Side-chain recognition on the surface of a bacterial four-helix bundle

A helical surface poses a mixed chemical problem. At this site on a bacterial four-helix bundle protein, aromatic and aliphatic side chains lie among charged and polar ones, so a binder must cover nonpolar surface without stranding groups that need water or a hydrogen-bonding partner. The binder here is a 64-residue miniprotein.

Target sequence: MARDFRKIIAWQKADDYVIEVYRLTGKLFPPEERFGLISQIRSAAVSVAANIAEGSGRESLQDFRRFVFQAQGSLSEVEYYLHLANRLGYVKEEEFLRLESERAEVGRTVQGFIYWLDSQIRIGRTS

Starting binder sequence: DEEEEFQDFLASEDFKKAVDAMVEYFSDEDGDPSDPEQIIQFLKNKGFSDSTIALFIRFQQEQV

Folding the sequences together gives this model.
């Protein structure tokens, strides 16, 4: 049964984070990365929120959980892209630590939502 | 306010530790995941404060 993804804390945090990634990459990344690293990190960030939203439209909690794991994978991609941007000098250490801290917060709420889903699946809504 | 406290909790290490503890709970225990008293007692036994436990239970309830 579909549910309103806008009420999901993990989605709310992911959605806010997407905005920050767009703002940062527009401000700090050089124009030659427009179709390179800018495109890659933005796509990964969007995929976090988008996967949670898609999972919320699935009929089973097992399918929902699968999509939330895909969101978790996209967060790992963002982690690498932030690391790379810092190593290339696009994102200075202070800003890198801030963006990584925000990414980690999203990750914690995604993991918390996965365990909430697991609790609902284990309850076995068989009746 | 209560909402600000909740958002601060979600950003905190206490929240991260609580999530990690729930991984252990589901892997090591035959507890009933629908029984909040069992979850609360488990987290108390792990050393979480009453305020942290209350905020974590709110997090789980807010997923609905």
């Amino acid at each position: 049964m579909a549910r309103d993804f806008r009420k999901i804390i993990a989605w709310q945090k992911a959605d806010d984070y997407v905005i920050e990634v767009y703002r940062l990459t527009g401000k700090l990344f050089p124009p030659e990365e427009r179709f390179g690293l800018i495109s890659q990190i933005r796509s990964a960030a969007v995929s976090v929120a988008a996967n949670i939203a898609e999972g919320s439209g699935r009929e089973s909690l097992q399918d929902f959980r699968r999509f939330v794991f895909q969101a978790q994978g996209s967060l790992s991609e963002v982690e690498y892209y932030l690391h790379l941007a810092n190593r290339l000098g696009y994102v200075k250490e202070e800003e890198f630590l801030r963006l990584e801290s925000e990414r980690a917060e999203v990750g914690r709420t995604v993991q918390g939502f996965i365990y909430w889903l697991d609790s609902q699946i284990r309850i076995g809504r068989t009746s | 306010d209560e909402e600000e406290e909740f958002q601060d909790f979600l950003a905190s290490e206490d929240f991260k530790k609580a999530v990690d503890a729930m991984v252990e709970y589901f892997s090591d225990e035959d507890g009933d995941p629908s029984d909040p008293e069992q979850i609360i007692q488990f987290l108390k036994n792990k050393g979480f404060s009453d305020s942290t436990i209350a905020l974590f239970i709110r997090f789980q309830q807010e997923q609905v």

All structures and effects described here come from computation, and none has been confirmed by experiment. Every substitution is in the binder, and each mutant is made from and compared with the template, meaning the best design so far.

1. The mutant p.Val23Phe + p.Gln60Leu alters helices 2 and 4. Val23 only grazes target Gln111, and the backbone of Gln60 hydrogen-bonds to target Trp116. The mutant is predicted to associate far more readily than the starting design, and becomes the template. Phe23 lies against target Gln111, Ile114 and Tyr115, while Leu60 keeps the backbone bond and also meets Tyr115. Binder Phe26 now reaches target Asp118. Added nonpolar cover around Tyr115 may explain the gain, though neither substitution can be credited alone.

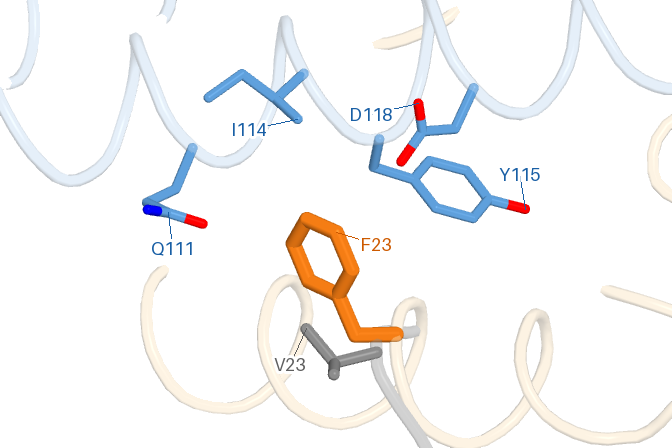
The p.Val23Phe site with target Gln111, Ile114, Tyr115 and Asp118; close-ups show the old side chain in gray, the new in orange and target residues in blue. Throughout, dashed lines are the polar contacts of just the one model drawn; the description keeps to bonds found in a majority of the models.

2. In p.Phe15Gln + p.Glu62Leu, the replaced Phe15 of helix 2 rests on target Arg108 and Thr109, and Glu62 of helix 4 on target Ile9. The mutant suffers a large loss of predicted affinity. No reliable placement on the target emerges, so new contacts cannot be read. Losing a ring that can lie along an arginine side chain is a plausible cause, but the change at 62 may contribute.

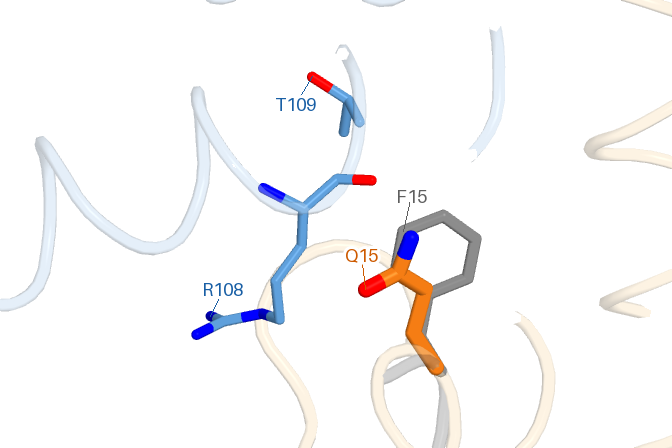
The p.Phe15Gln site with target Arg108 and Thr109, the mutant overlaid on the template's pose.

3. The pair p.Phe59Val + p.Gln63Ala shortens two side chains of helix 4. Phe59 contacts target Ile9 and Gly112, and Gln63 contacts target Phe113 and Trp116. The pair is expected to disfavor complex formation strongly, and the binder's position becomes uncertain. Glycine leaves a hollow on a helix surface that a large partner can fill, so these smaller residues may leave the patch uncovered.

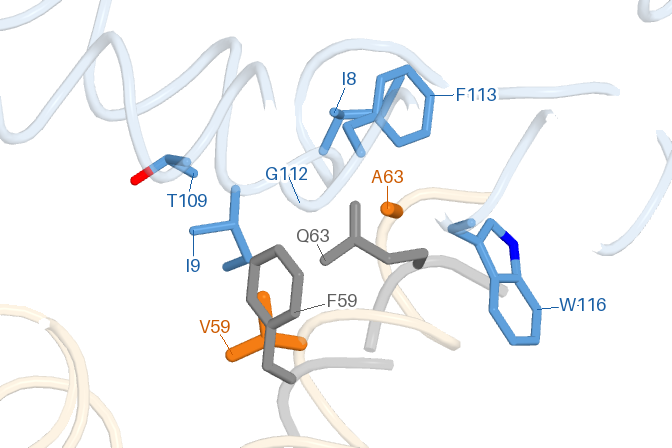
The p.Phe59Val + p.Gln63Ala sites with target Ile8, Ile9, Thr109, Gly112, Phe113 and Trp116.

4. Next is p.Phe26Tyr + p.Glu62Arg. Phe26, in helix 2, touches target Tyr115, Asp118, Ser119 and Arg122, with a backbone hydrogen bond to the last; Glu62 touches target Ile9. In the modelled complex, the mutant binds less favorably than the template. Tyr26 gains a hydrogen bond to the backbone of Asp118 but leaves Ser119, and Arg62 still meets Ile9. The new bond may not repay the altered fit, or the charge reversal may be costly on a target bearing several basic residues.

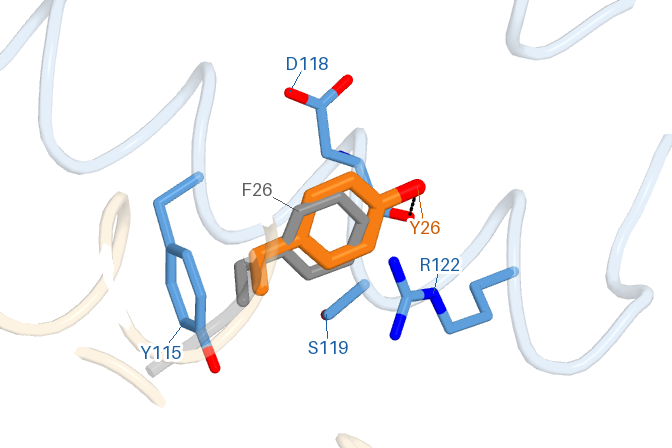
The p.Phe26Tyr site with target Tyr115, Asp118, Ser119 and Arg122.

5. The single substitution p.Met22Leu replaces a helix 2 residue that leans on target Tyr115. The mutant is predicted to associate far less readily than the template. Leu22 still touches Tyr115, while in the binder's loop Glu29 gains contact with target Arg122 and Pro33 loses target Ile123. These small shifts hardly explain so large an effect. Perhaps the flexible, unbranched methionine fits the ring in a way leucine cannot.

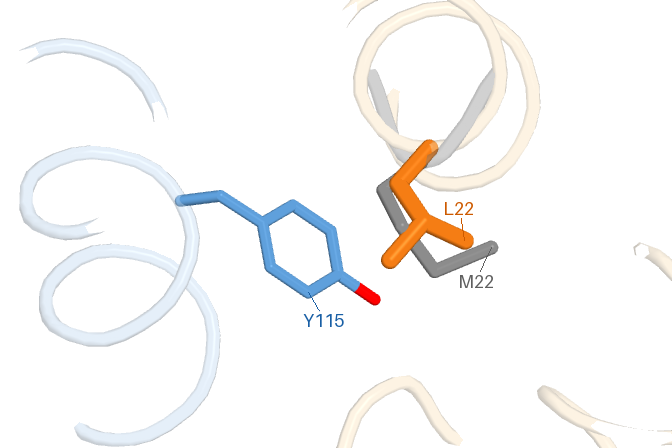
The p.Met22Leu site with target Tyr115.

6. With p.Phe23Lys, a cation replaces the ring lying against target Gln111, Ile114 and Tyr115. Predicted affinity falls sharply. Lys23 offers only a backbone hydrogen bond to Tyr115. Binder Ala11, Val19 and Phe26 lose interactions with target Arg108, Gly112 and Asp118 respectively, although binder Phe59 and Val64 pick up target Thr109 and Trp116. A charge beside this largely nonpolar patch probably unsettles the seating of helix 2.

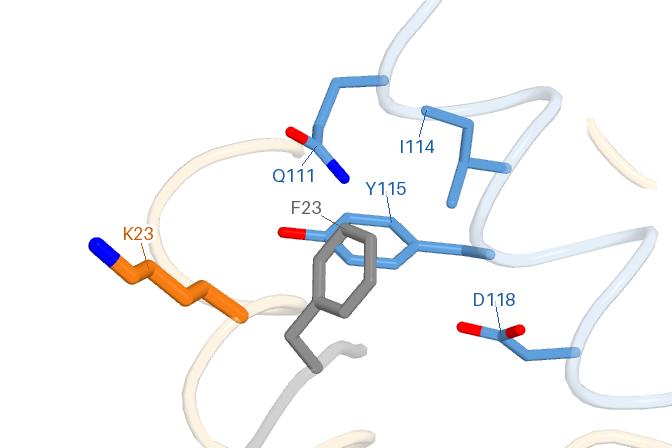
The p.Phe23Lys site with target Gln111, Ile114, Tyr115 and Asp118.

7. The substitution p.Phe26Leu removes the ring that spans target Tyr115, Asp118, Ser119 and Arg122. It is expected to favor complex formation strongly, and this mutant becomes the template. Leu26 retains all those neighbors and the backbone bond to Arg122, and the backbones of binder Asp28 and Glu29 now also hydrogen-bond to that arginine. The smaller side chain seems to let the adjoining loop settle around it.

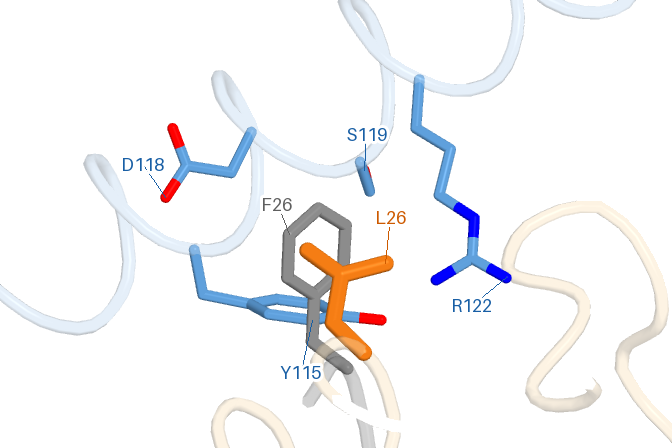
The p.Phe26Leu site with target Tyr115, Asp118, Ser119 and Arg122.

8. The mutant p.Leu10Trp + p.Phe15Val moves bulk from helix 2 to helix 1. Leu10 lightly brushes target Ile9, Lys13, Glu105 and Arg108, and Phe15 covers target Arg108 and Thr109. In the modelled complex, the mutant binds far less favorably than the template. The binder shifts, with Trp10 meeting target Ile9, Gly112, Phe113 and Trp116 and Val15 moving to target Tyr115. Binder Lys16, Val19 and Met22 lose target Arg108, Gln111 and Tyr115 respectively. The new contacts apparently cannot compensate for displacing helix 2.

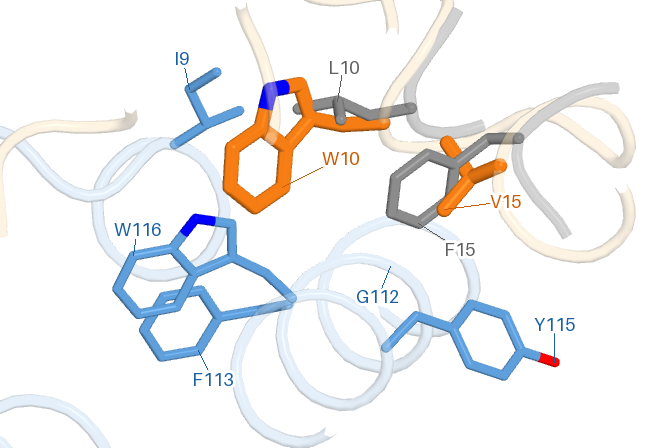
The p.Leu10Trp + p.Phe15Val sites with target Ile9, Gly112, Phe113, Tyr115 and Trp116, the template overlaid on the new pose.

9. In p.Phe15Tyr + p.Ser34Gly, the ring over target Arg108 and Thr109 acquires a hydroxyl, and a loop serine touching target Ile123 loses its side chain. The mutant is predicted to associate far less readily than the template. Tyr15 keeps both neighbors and hydrogen-bonds to the backbone of Arg108. Gly34, however, scarcely reaches Ile123, and binder Glu29 loses its backbone bond to target Arg122. A looser loop or the cost of burying a hydroxyl could be responsible.

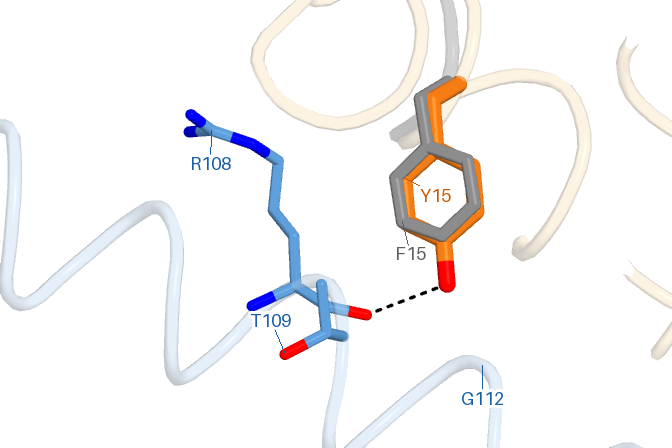
The p.Phe15Tyr site with target Arg108, Thr109 and Gly112.

10. The pair p.Tyr25Phe + p.Gly31Ser removes a hydroxyl from helix 2 and adds one to the loop. Tyr25 skims target Tyr115, and the backbone of Gly31 hydrogen-bonds to target Arg122. The mutant gains predicted affinity and becomes the template. Phe25 remains marginal, whereas Ser31 keeps the backbone bond and adds one from its side chain to Arg122. A hydroxyl is a suitable acceptor for a guanidinium group, which offers a likely reason, although an effect of Phe25 is not excluded.

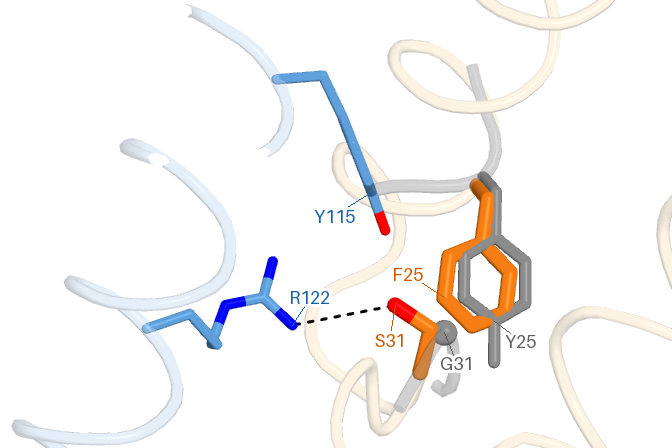
The p.Tyr25Phe + p.Gly31Ser sites with target Tyr115 and Arg122.

11. The substitution p.Gln63Ile puts a hydrophobic residue where glutamine lies along target Phe113 and Trp116. It is expected to disfavor complex formation strongly, and no dependable binding pose is found. Aromatic neighbors evidently do not guarantee a welcome for any nonpolar group. Glutamine's reach and flat amide may suit these rings better than a side chain branched close to the backbone.

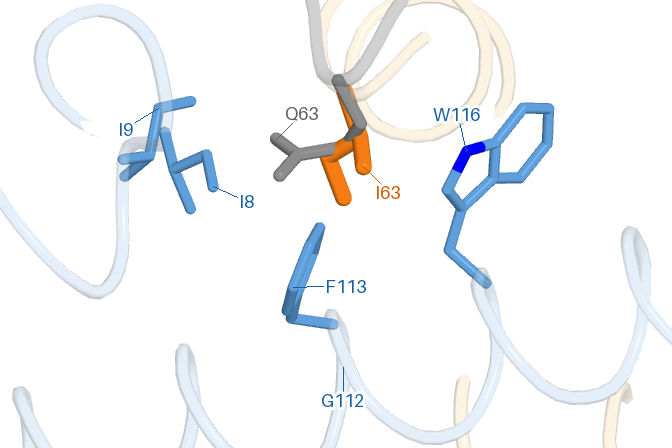
The p.Gln63Ile site with target Ile8, Ile9, Gly112, Phe113 and Trp116.

12. The mutant p.Phe23Tyr + p.Leu26Ile makes two conservative changes in helix 2. Phe23 now contacts target Ile114 and Tyr115, and Leu26 target Tyr115, Asp118, Ser119 and Arg122. In the modelled complex, the mutant binds less favorably than the template. Tyr23 hydrogen-bonds to Asp118 and the backbone of Tyr115 but leaves Ile114. Ile26 retains only its Tyr115 contact and the backbone bond to Arg122. The lost packing probably outweighs the added polar bonds.

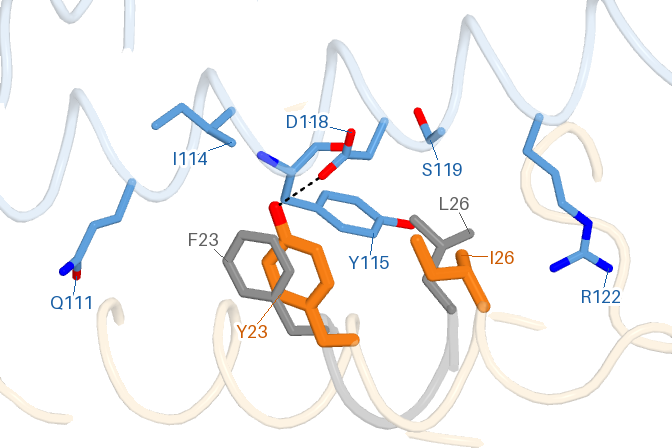
The p.Phe23Tyr + p.Leu26Ile sites with target Gln111, Ile114, Tyr115, Asp118, Ser119 and Arg122.

13. The pair p.Phe6Val + p.Ser34Trp affects opposite ends of the interface, where Phe6 of helix 1 covers target Ile9 and Ser34 touches target Ile123. The mutant is predicted to associate far less readily than the template. Trp34 reaches target Gln120 as well as Ile123, but Val6 makes no lasting contact and binder Ala11 loses target Glu105. Weaker anchoring of helix 1 is a reasonable explanation, though tryptophan may also strain the loop.

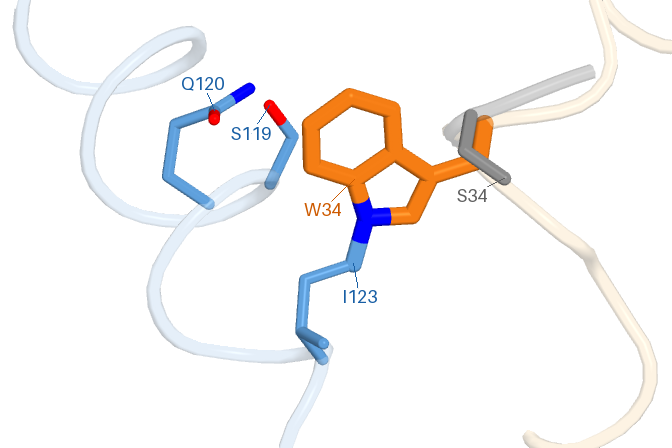
The p.Ser34Trp site with target Ser119, Gln120 and Ile123.

14. In p.Val19Tyr + p.Ser31Trp, aromatic rings replace two small residues. Val19 of helix 2 sits against target Gln111 and Gly112, and Ser31 hydrogen-bonds to target Arg122. The mutant loses a great deal of predicted affinity, and its position on the target is unresolved. Tyrosine may be too large for the close approach at Gly112, and tryptophan cannot reproduce the serine hydroxyl's bond; either could matter.

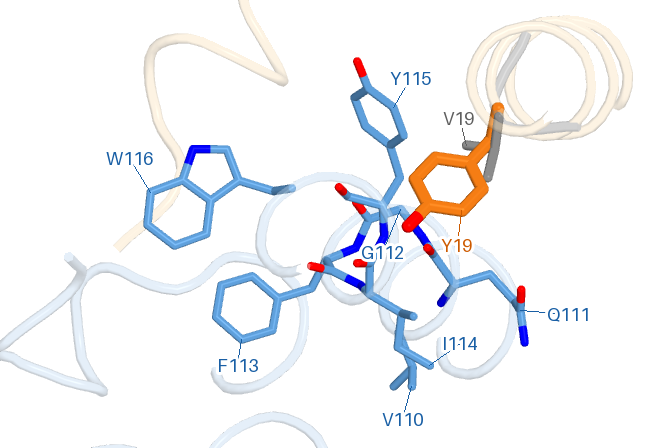
The p.Val19Tyr site with target Val110 through Trp116, the mutant overlaid on the template's pose.

15. The pair p.Phe56Met + p.Val64Gln changes a helix 4 residue with no persistent target contact and the terminal valine, which grazes target Lys7 and Trp116. It is expected to leave complex formation essentially unaffected, and the template stands. Met56 stays off the target, Gln64 just brushes target Arg3 and Trp116, and binder Ala11 loses target Glu105. Both positions seem peripheral to recognition.

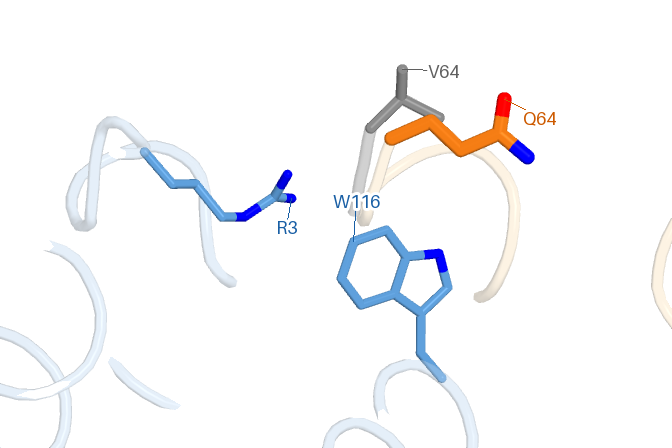
The p.Val64Gln site with target Arg3 and Trp116.

16. The mutant p.Ser31Asp + p.Gln63Asn replaces the serine bonded to target Arg122 and shortens the glutamine beside target Phe113 and Trp116. In the modelled complex, it binds less favorably than the template. Asn63 still touches both rings, while Asp31 keeps only the backbone bond and forms no salt bridge with Arg122. Opposite charges need suitable geometry to pair. The lost side-chain bond, the shorter amide or both may account for the decline.

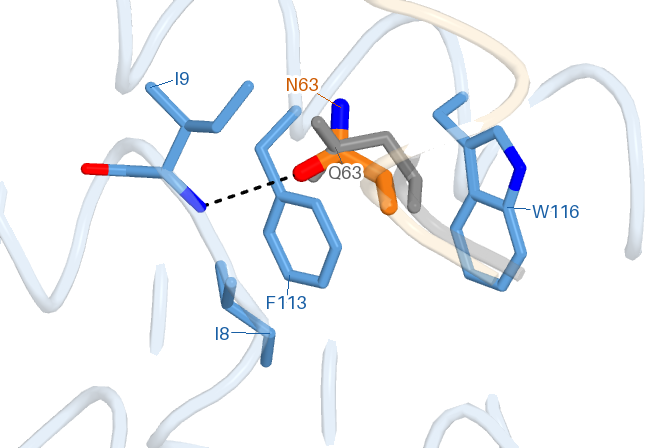
The p.Gln63Asn site with target Ile8, Ile9, Phe113 and Trp116.

17. In p.Glu4Lys + p.Val64Leu, the replaced Glu4 of helix 1 has no regular target partner, and Val64 skims target Lys7 and Trp116. The mutant is predicted to associate about as readily as the template, which is retained. Lys4 likewise stays clear, whereas Leu64 settles against target Arg3, Asp4, Ile8 and Trp116. The extra contact brings no evident benefit, perhaps because ordering a mobile chain end has its own cost.

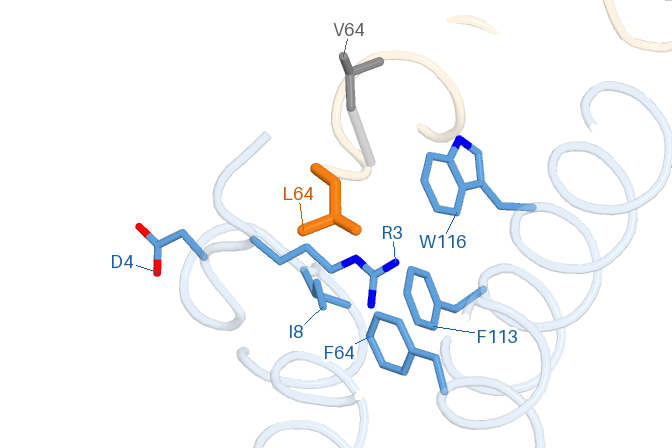
The p.Val64Leu site with target Arg3, Asp4, Ile8, Phe64, Phe113 and Trp116.

18. The pair p.Phe23Asn + p.Val64Ala removes the ring against target Ile114 and Tyr115 and trims the valine near target Lys7 and Trp116. The mutant roughly keeps its predicted affinity, and the template is unchanged. Asn23 only skims Tyr115, and Ala64 only skims target Arg3 and Trp116. The contacts do not explain this tolerance. It suggests that the ring is dispensable in this template, and that the earlier penalty for Lys23 may reflect charge, length or the different template.

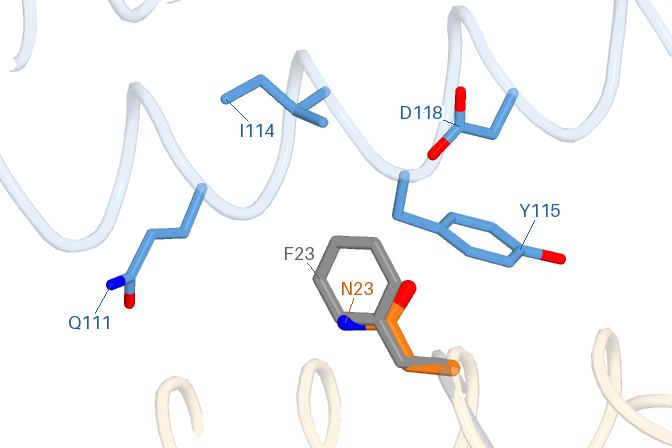
The p.Phe23Asn site with target Gln111, Ile114, Tyr115 and Asp118.

The best design overall is mutant 10, which carries p.Val23Phe + p.Tyr25Phe + p.Phe26Leu + p.Gly31Ser + p.Gln60Leu. It is predicted to bind far more favorably than the starting design, with a confidently modelled interface.

Final binder sequence: DEEEEFQDFLASEDFKKAVDAMFEFLSDEDSDPSDPEQIIQFLKNKGFSDSTIALFIRFLQEQV

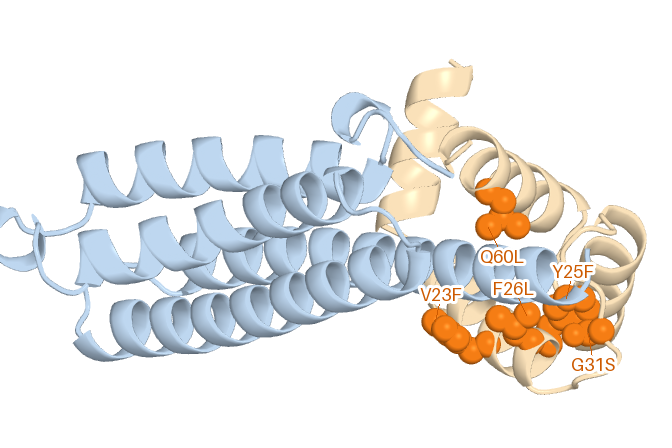
The whole final complex, with the target in pale blue, the binder in pale orange and side chains that differ from the start as orange spheres.

For this target, the predictions favor a closely fitted, largely nonpolar face with a hydrogen-bonding loop beside it. Binder Phe6, Phe15 and Phe59 supply rings over target Ile9, Arg108, Thr109 and Gly112, and compact Val19 sits against target Gln111 and Gly112, although these positions are varied only in pairs. Binder Met22, Phe23 and Leu60 gather around target Tyr115. Single substitutions give the clearest preferences: methionine over leucine at binder position 22, leucine over phenylalanine at 26, and glutamine over isoleucine at 63, beside target Phe113 and Trp116. At target Arg122, the favored arrangement combines binder backbone hydrogen bonds with a small hydroxyl side chain at 31.

The predictions discourage lysine at binder position 23, though neutral asparagine appears tolerated. They also disfavor combinations that shrink the rings at 6, 15 or 59, add bulk at 10, 19, 31 or 34, or trade packing for a tyrosine hydrogen bond. Binder positions 4, 56 and 64 appear permissive, and added contact at the chain end brings no predicted advantage.